# A nanobody against a strand surface of Aureicoccus marinus DNA topoisomerase IV

The surface this nanobody covered was made mostly of neighbouring β-strands, with aromatic and aliphatic side chains lying among polar and charged ones. It belongs to DNA topoisomerase IV from Aureicoccus marinus, and the sequence used may be just one domain of the protein.

Target: MVLLVCLSSCVEQPQRNCKDHHTGDYWVIIEQNGKKDSTLISRTEELQIEEYQQRRDTSYLRWLNDCEFVLRMANPKNKQEEKPLRFKIVSSDETSYAFEYSLVKDKGNPLKGVAIKKR

Starting nanobody: QVKLEESGGGLVQAGGSLRLSCAASGRTVSIDFMGWFRQTPGKERELVAAIIWSTGRTHYADSVKGRFTISRDNAKSTVYLQMNSLKPEDTAVYYCAAATVSLPRFYWGPGTQVTVSS

This is the structural model for those sequences.
Amino acid sequence: MVLLVCLSSCVEQPQRNCKDHHTGDYWVIIEQNGKKDSTLISRTEELQIEEYQQRRDTSYLRWLNDCEFVLRMANPKNKQEEKPLRFKIVSSDETSYAFEYSLVKDKGNPLKGVAIKKR
Amino acid sequence: QVKLEESGGGLVQAGGSLRLSCAASGRTVSIDFMGWFRQTPGKERELVAAIIWSTGRTHYADSVKGRFTISRDNAKSTVYLQMNSLKPEDTAVYYCAAATVSLPRFYWGPGTQVTVSS
Repeated sequence: MVLLVCLSSCVEQPQRNCKDHHTGDYWVIIEQNGKKDSTLISRTEELQIEEYQQRRDTSYLRWLNDCEFVLRMANPKNKQEEKPLRFKIVSSDETSYAFEYSLVKDKGNPLKGVAIKKR
Repeated sequence: QVKLEESGGGLVQAGGSLRLSCAASGRTVSIDFMGWFRQTPGKERELVAAIIWSTGRTHYADSVKGRFTISRDNAKSTVYLQMNSLKPEDTAVYYCAAATVSLPRFYWGPGTQVTVSS
């Protein structure tokens, strides 16, 4: 019997402290339009409010499990914004987390971000 | 792996100034964010000042606006915090932080003590 374990793509387990980030105020850095920039978010159990460049957007929030959630904009301004996004926390500590996100219906290469508690 | 090294901490009288430096070294990794956090015993670490590398956009805690200035040296992958008009309540351990969005990952320095005496 030969056991061959050659997989370099082992699934990375989320940190068990993902629940610590279910609510809070964060400064989030993501790549948009080929640039990396920051935005402010406030997350409650049911909503996320995002403030960027004088826009304030509210999204409905639903946790799929401890480390994954879906956002759907409450007032989308176009068809692209109507599409829900899935977020996955991939690592975290007490004051920050790293995440991947993509369209719920598009499992391609996820985009990436980092979030830092403001306080 | 990125290494952060803080310097410039110490003891200073109220009203005085200090300049903190944080150099990023190690692997050649694109840094997207650098900033300063501080922590007093028994409290959560709080953001003091930060700079977004690609845009140069800065952010400050309300308690330090007008007194502290964050700046960068792109050639050295270094961030500075000029701390003026220091108050006893600015006493804390100051931590340098960096982030790389493409990984994604955070990096933290070991911290440098700042003590402001009255």

All structures and effects on binding were computed, and none was measured. Residues are numbered sequentially along each chain, without an antibody numbering scheme. Each candidate was made from the incumbent, the best design so far, and its mutations were kept only if it was predicted to do better.

## 1. Ala50→Leu and Arg105→Asn

Against the starting nanobody, Ala50→Leu with Arg105→Asn raised predicted affinity greatly. In CDR2, Ala50 had rested on the target's Trp27, and leucine reached its Ile116 as well. In CDR3, Arg105 had only grazed the target's Val114, and asparagine made no lasting contact. Added hydrophobic contact or removal of an underused charge could have helped, but the two were not separated. This candidate became the incumbent.

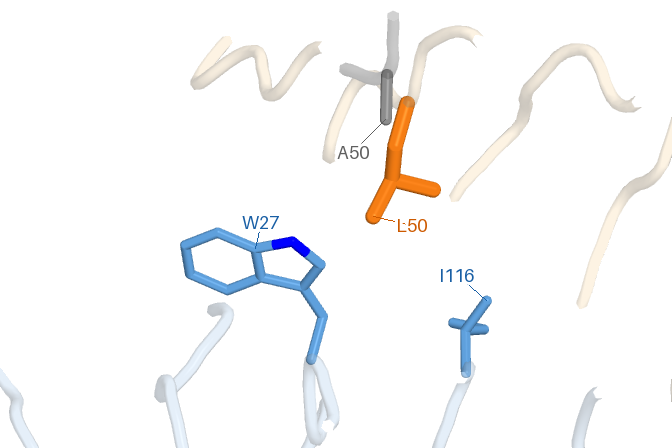
Ala50→Leu beside the target's Trp27 and Ile116, with the old side chain in gray, the new in orange and target residues in blue. Each close-up shows one of several predicted models, with close polar atoms joined by dashes; the text counts only contacts that most of the models share.

## 2. His59→Val

For His59→Val, the computed change in binding was a large decrease. The CDR2 histidine had lain against the target's Trp27 and hydrogen-bonded to its Ser38. Valine kept the first contact but has no polar side-chain atom for the second, which suggested that the hydrogen bond mattered.

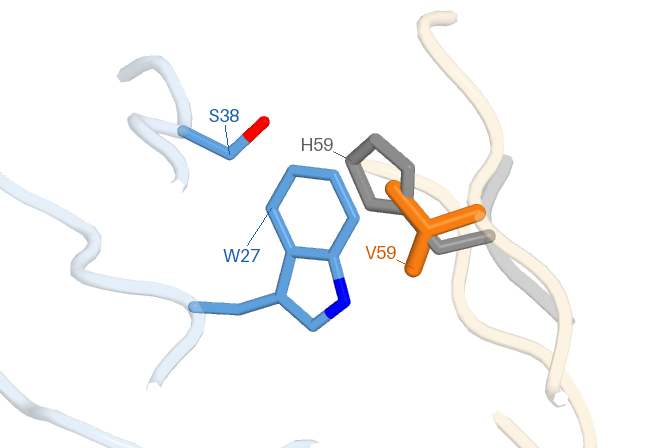
His59→Val with the target's Trp27 and Ser38.

## 3. Ile52→Leu, Ser102→Ile and Phe106→Tyr

Given Ile52→Leu, Ser102→Ile and Phe106→Tyr, binding was expected to be much diminished. Ile52 in CDR2 had touched the target's Ile29 and Ser38. In CDR3, Ser102 had made a backbone hydrogen bond to the target's Lys112, and Phe106 had covered its Ser96, Tyr97, Val114 and Ile116. The candidate had no reliable docking position, so no one mutation could be blamed.

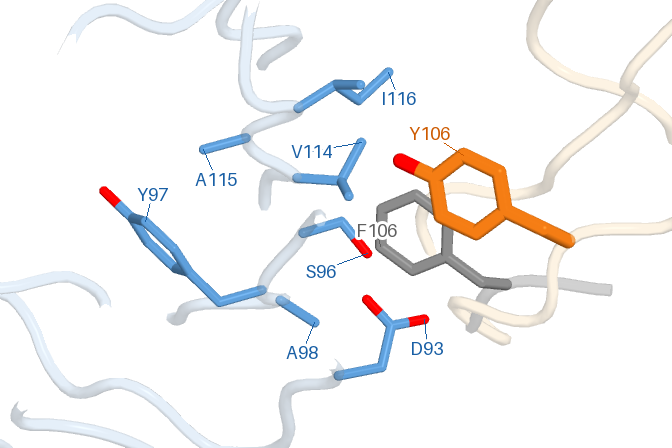
Phe106→Tyr among target residues including Ser96, Tyr97, Val114 and Ile116.

## 4. Ser54→Phe and Val101→Tyr

The predicted consequence of Ser54→Phe with Val101→Tyr was a large loss in complex formation. Ser54 in CDR2 had hydrogen-bonded to the backbone of the target's Lys36, while Val101 in CDR3 had sat against that lysine and Ile29. No convincing complex emerged. Either aromatic ring might have been too bulky for its site.

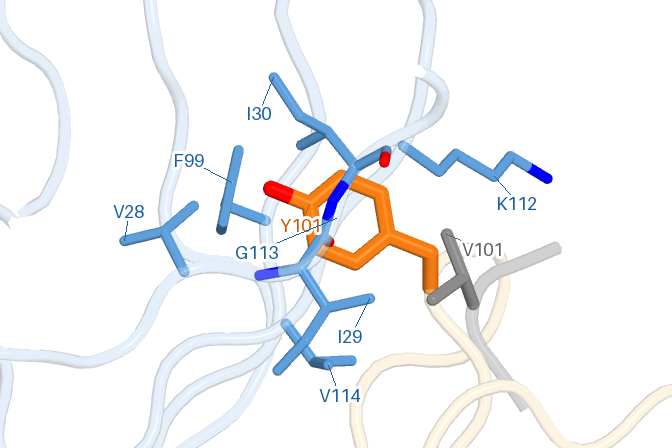
Val101→Tyr laid onto the earlier design's pose, near the target's Ile29, Lys112 and Val114.

## 5. Ile52→Val and Pro104→Ala

Applied to the incumbent, Ile52→Val with Pro104→Ala was predicted to be roughly neutral. Valine only brushed the target's Ile29 and Ser38, where isoleucine had packed, along with Lys36 and Asp37. In CDR3, alanine kept the proline's contact with the target's Lys112 but lost Ala98. These lost contacts apparently contributed little, and the incumbent stayed.

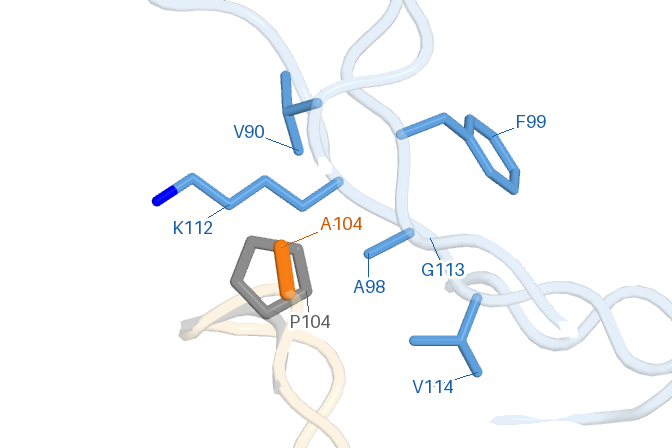
Pro104→Ala near the target's Val90, Ala98 and Lys112.

## 6. Ile52→Leu, Ser102→Ala and Phe106→Val

On this prediction, Ile52→Leu, Ser102→Ala and Phe106→Val would make binding far weaker. The nanobody shifted, with Leu52 meeting the target's Asp37 instead of Ile29 and Ser38, and Ala102 losing the backbone bond to its Lys112. Of the phenylalanine's four target partners, Val106 kept only Ile116. Losing that broad cover was a plausible cause, though it was not isolated.

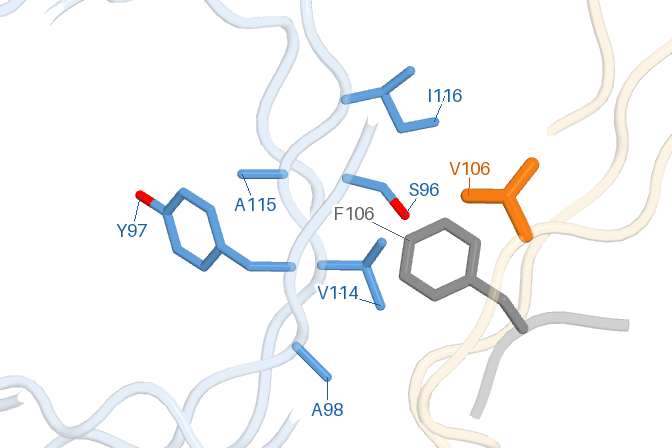
Phe106→Val with the target's Ser96, Tyr97, Val114 and Ile116.

## 7. Ile52→Tyr

Relative to the incumbent, Ile52→Tyr lowered predicted affinity sharply. The isoleucine had fitted against the target's Ile29 and Ser38, whereas with tyrosine the nanobody could not be placed with confidence. This single mutation suggested that the site had little room for a large ring.

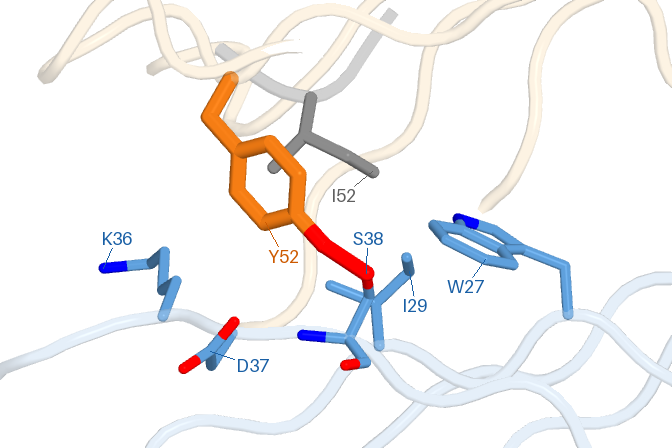
Ile52→Tyr near the target's Trp27, Ile29 and Ser38.

## 8. Ile52→His and His59→Leu

With Ile52→His and His59→Leu, computed binding fell steeply, and no dependable pose was found. Both of the original side chains had contacted the target's Ser38. The candidate put a polar ring in place of one and removed the other's capacity to hydrogen-bond, and either could have been costly.

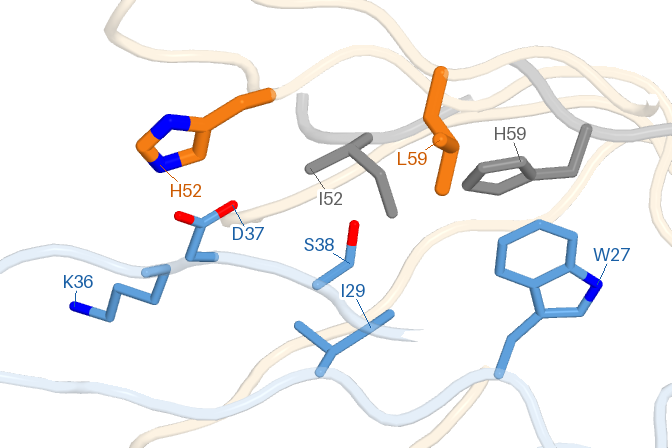
Ile52→His and His59→Leu around the target's Trp27, Ile29 and Ser38.

## 9. Ser54→Gln and His59→Met

Given Ser54→Gln and His59→Met, much poorer binding was expected. Glutamine preserved the serine's bond to the target's Lys36 backbone. Methionine lay against the target's Trp27 and Ser38 but lacked the histidine's hydrogen bond. New polar contacts, including a salt bridge from the nanobody's Asp62 to the target's Lys118, did not compensate. This again pointed to His59, although the glutamine might have contributed.

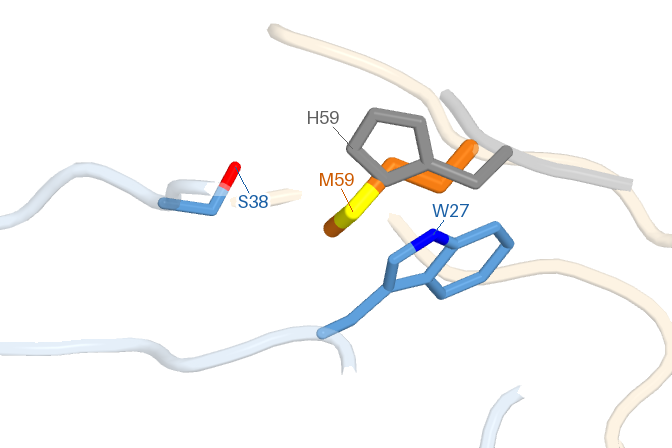
His59→Met with the target's Trp27 and Ser38.

## 10. Phe106→His

Phe106→His brought a large predicted loss in complex formation, leaving no trustworthy pose. Histidine is smaller and more polar than phenylalanine, and was probably a poor match for the target's Val114 and Ile116. Here the cost belonged to position 106 alone.

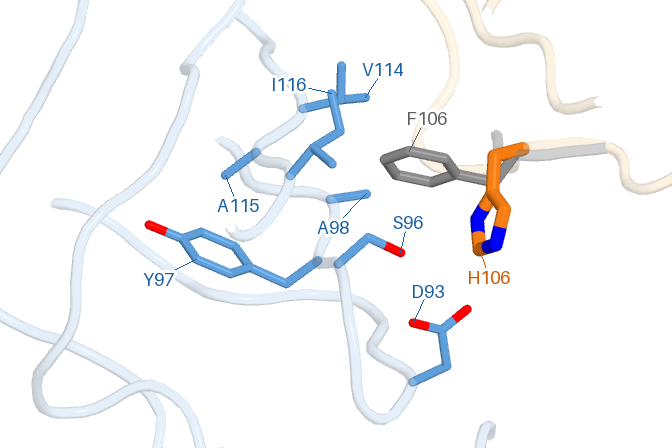
Phe106→His laid onto the earlier design's pose, near the target's Ser96, Val114 and Ile116.

## 11. Phe33→Ala, Ile52→Val and Val101→Ile

Together, Phe33→Ala, Ile52→Val and Val101→Ile were predicted to benefit binding. In CDR1, Phe33 had covered the target's Ile29, Val114 and Ile116, whereas alanine just reached Ile29. Val52 made light contact with the target's Lys36, Asp37 and Ser38. Ile101 kept the valine's target partners, Ile29 and Lys36, and added Lys112 and Gly113. Trimming two side chains while extending a third may have improved the fit, but none could be credited alone. All three passed into the new incumbent.

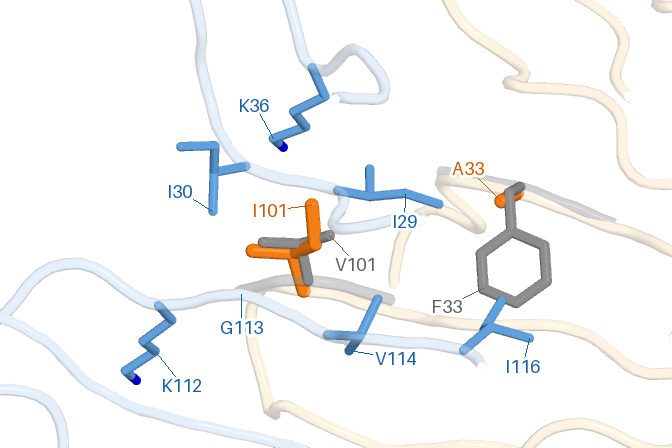
Val101→Ile and Phe33→Ala among the target's Ile29, Lys36, Lys112, Gly113 and Ile116.

## 12. Val52→His

As modelled, Val52→His would make binding much weaker. Histidine engaged the target's Asp37 and Ser38 more fully than valine had, even hydrogen-bonding to the serine. However, the nanobody's Ser54 lost its bond to the target's Lys36, and its Leu47 and Leu50 came off the target's Ile116. The ring seemed to gain local contacts at its neighbours' expense.

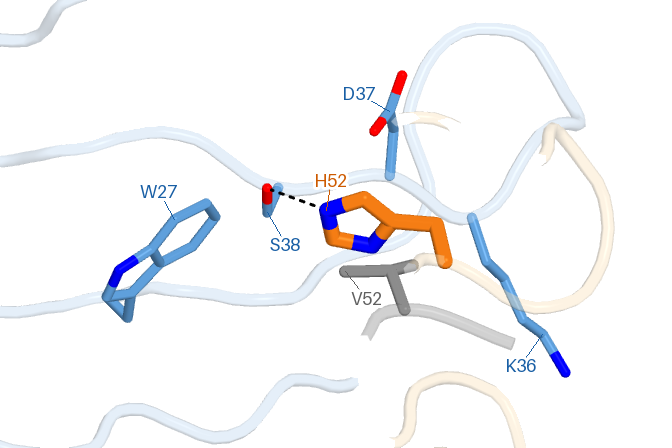
Val52→His beside the target's Lys36, Asp37 and Ser38.

## 13. Val52→Ala, Ser54→Asp and Asn105→Tyr

Against the incumbent, Val52→Ala, Ser54→Asp and Asn105→Tyr greatly reduced predicted affinity. Val52 and Asn105 had touched the target only lightly, while Ser54 had bonded to its Lys36 backbone. Aspartate could have been repelled by the target's nearby Asp37, but without a credible pose the cause remained open.

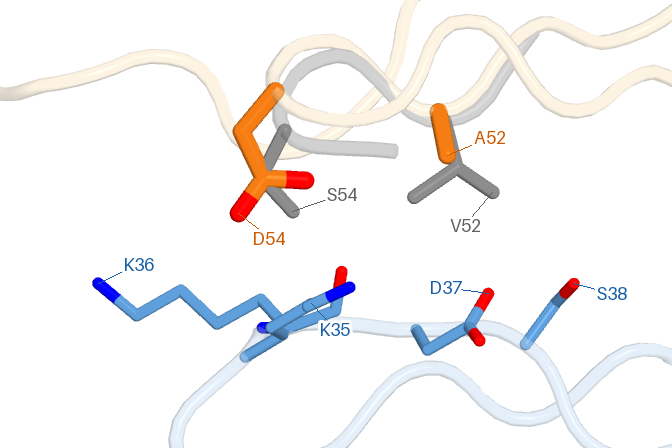
Ser54→Asp and Val52→Ala laid onto the earlier design's pose, beside the target's Lys35, Lys36, Asp37 and Ser38.

## 14. Leu50→Ala

For Leu50→Ala, the computed change in binding was an increase. The restored alanine kept contact with the target's Trp27 and gave up Ile116. The nanobody shifted, bringing its Ala33 onto the target's Trp27 and Ile29 and its framework Phe37 onto Trp27. The smaller residue probably let it settle around the tryptophan. Leucine had arrived in the first candidate, when Phe33 was still present, so the preferred size here may depend on the neighbours. This candidate became the incumbent.

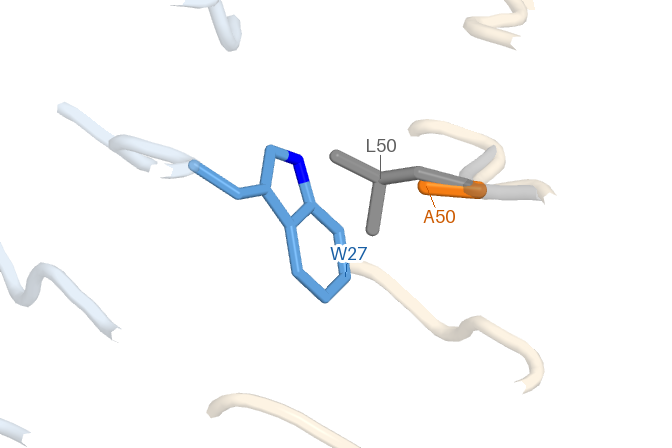
Leu50→Ala at the target's Trp27, with the old binder laid onto the new pose.

## 15. Val52→Arg

Given Val52→Arg, binding was expected to be greatly diminished. Valine now sat against the target's Asp37 and Ser38, and arginine might in principle have paired with the aspartate, yet no reliable complex formed. As with tyrosine and histidine, excess bulk was a likely explanation.

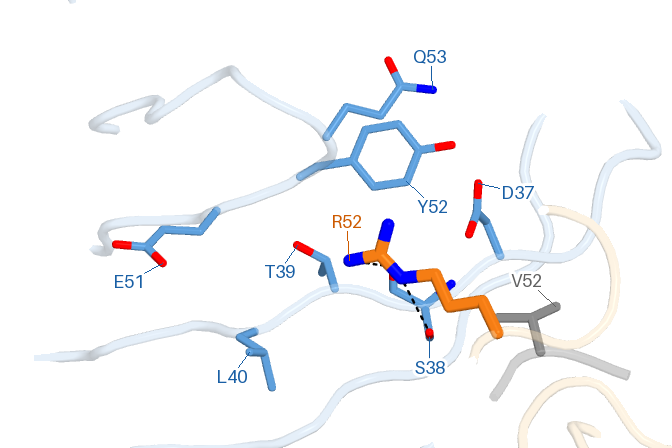
Val52→Arg near the target's Asp37, Ser38, Thr39 and Leu40.

## 16. Gly35→Lys and Pro104→Glu

Gly35→Lys with Pro104→Glu led to a large predicted loss. Gly35 in CDR1 had scarcely touched the target's Trp27, whereas lysine reached its Ser96 and Ile116. Pro104 had rested on the target's Ala98, and glutamate instead formed a salt bridge with its Lys112 while approaching the like-charged Glu100. The nanobody moved, and its Ala33 and Phe37 left the target's Trp27. That lost packing and the charge repulsion may have outweighed the new bonds.

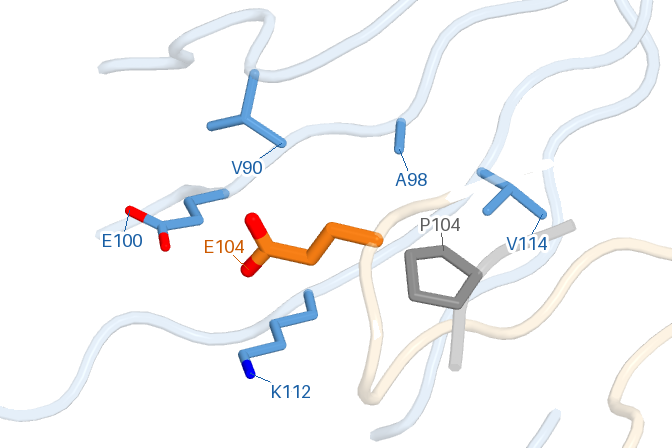
Pro104→Glu with the target's Val90, Ala98, Glu100 and Lys112.

## 17. Gly35→Ala

Applied to the incumbent, Gly35→Ala was predicted to be about neutral. The added methyl group turned a glancing contact with the target's Trp27 into proper packing. There was evidently room for it, but without a clear benefit the glycine stayed.

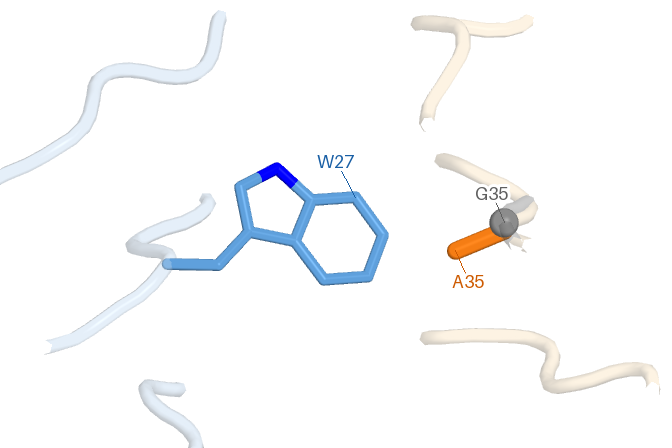
Gly35→Ala beside the target's Trp27.

## What this target wants from a binder

The best design was candidate 14, which carried Phe33→Ala, Ile52→Val, Val101→Ile and Arg105→Asn. It had a confidently modelled interface and was predicted to bind far better than the starting nanobody.

Final nanobody: QVKLEESGGGLVQAGGSLRLSCAASGRTVSIDAMGWFRQTPGKERELVAAIVWSTGRTHYADSVKGRFTISRDNAKSTVYLQMNSLKPEDTAVYYCAAATISLPNFYWGPGTQVTVSS

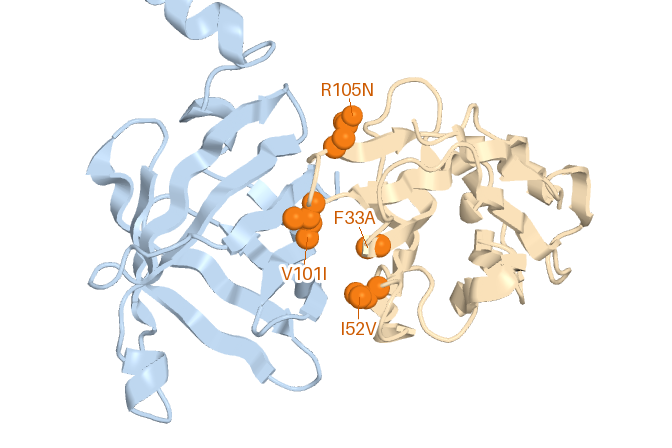
The final complex, with the target in pale blue, the nanobody in pale orange and side chains that differ from the start as orange spheres.

The predictions favored close hydrophobic cover of the target's Trp27, Ile29, Val114 and Ile116. The nanobody's Phe106 touched all four, and Ile101 extended the cover from Ile29 to the target's Lys112 and Gly113. Around the tryptophan, the best arrangement used small residues at nanobody positions 33, 35 and 50 alongside the framework's Phe37 and Leu47.

Along the target's polar strand, the predictions favored His59 bonding to Ser38 and a compact β-branched residue, valine or isoleucine, at nanobody position 52. Salt bridges from the nanobody's Asp32 and Arg57 to the target's Lys36 and Asp37, respectively, were present at both start and finish, though never tested by mutation.

The changes to avoid, on these predictions, were rings or long side chains at nanobody position 52, loss of the hydrogen-bonding histidine at 59, and a smaller or more polar residue at 106. Replacing Ser54 or Ser102, or adding charges at 35 and 104, also fared badly, but only in combination with other mutations. New hydrogen bonds and salt bridges did not rescue candidates that disturbed the existing fit.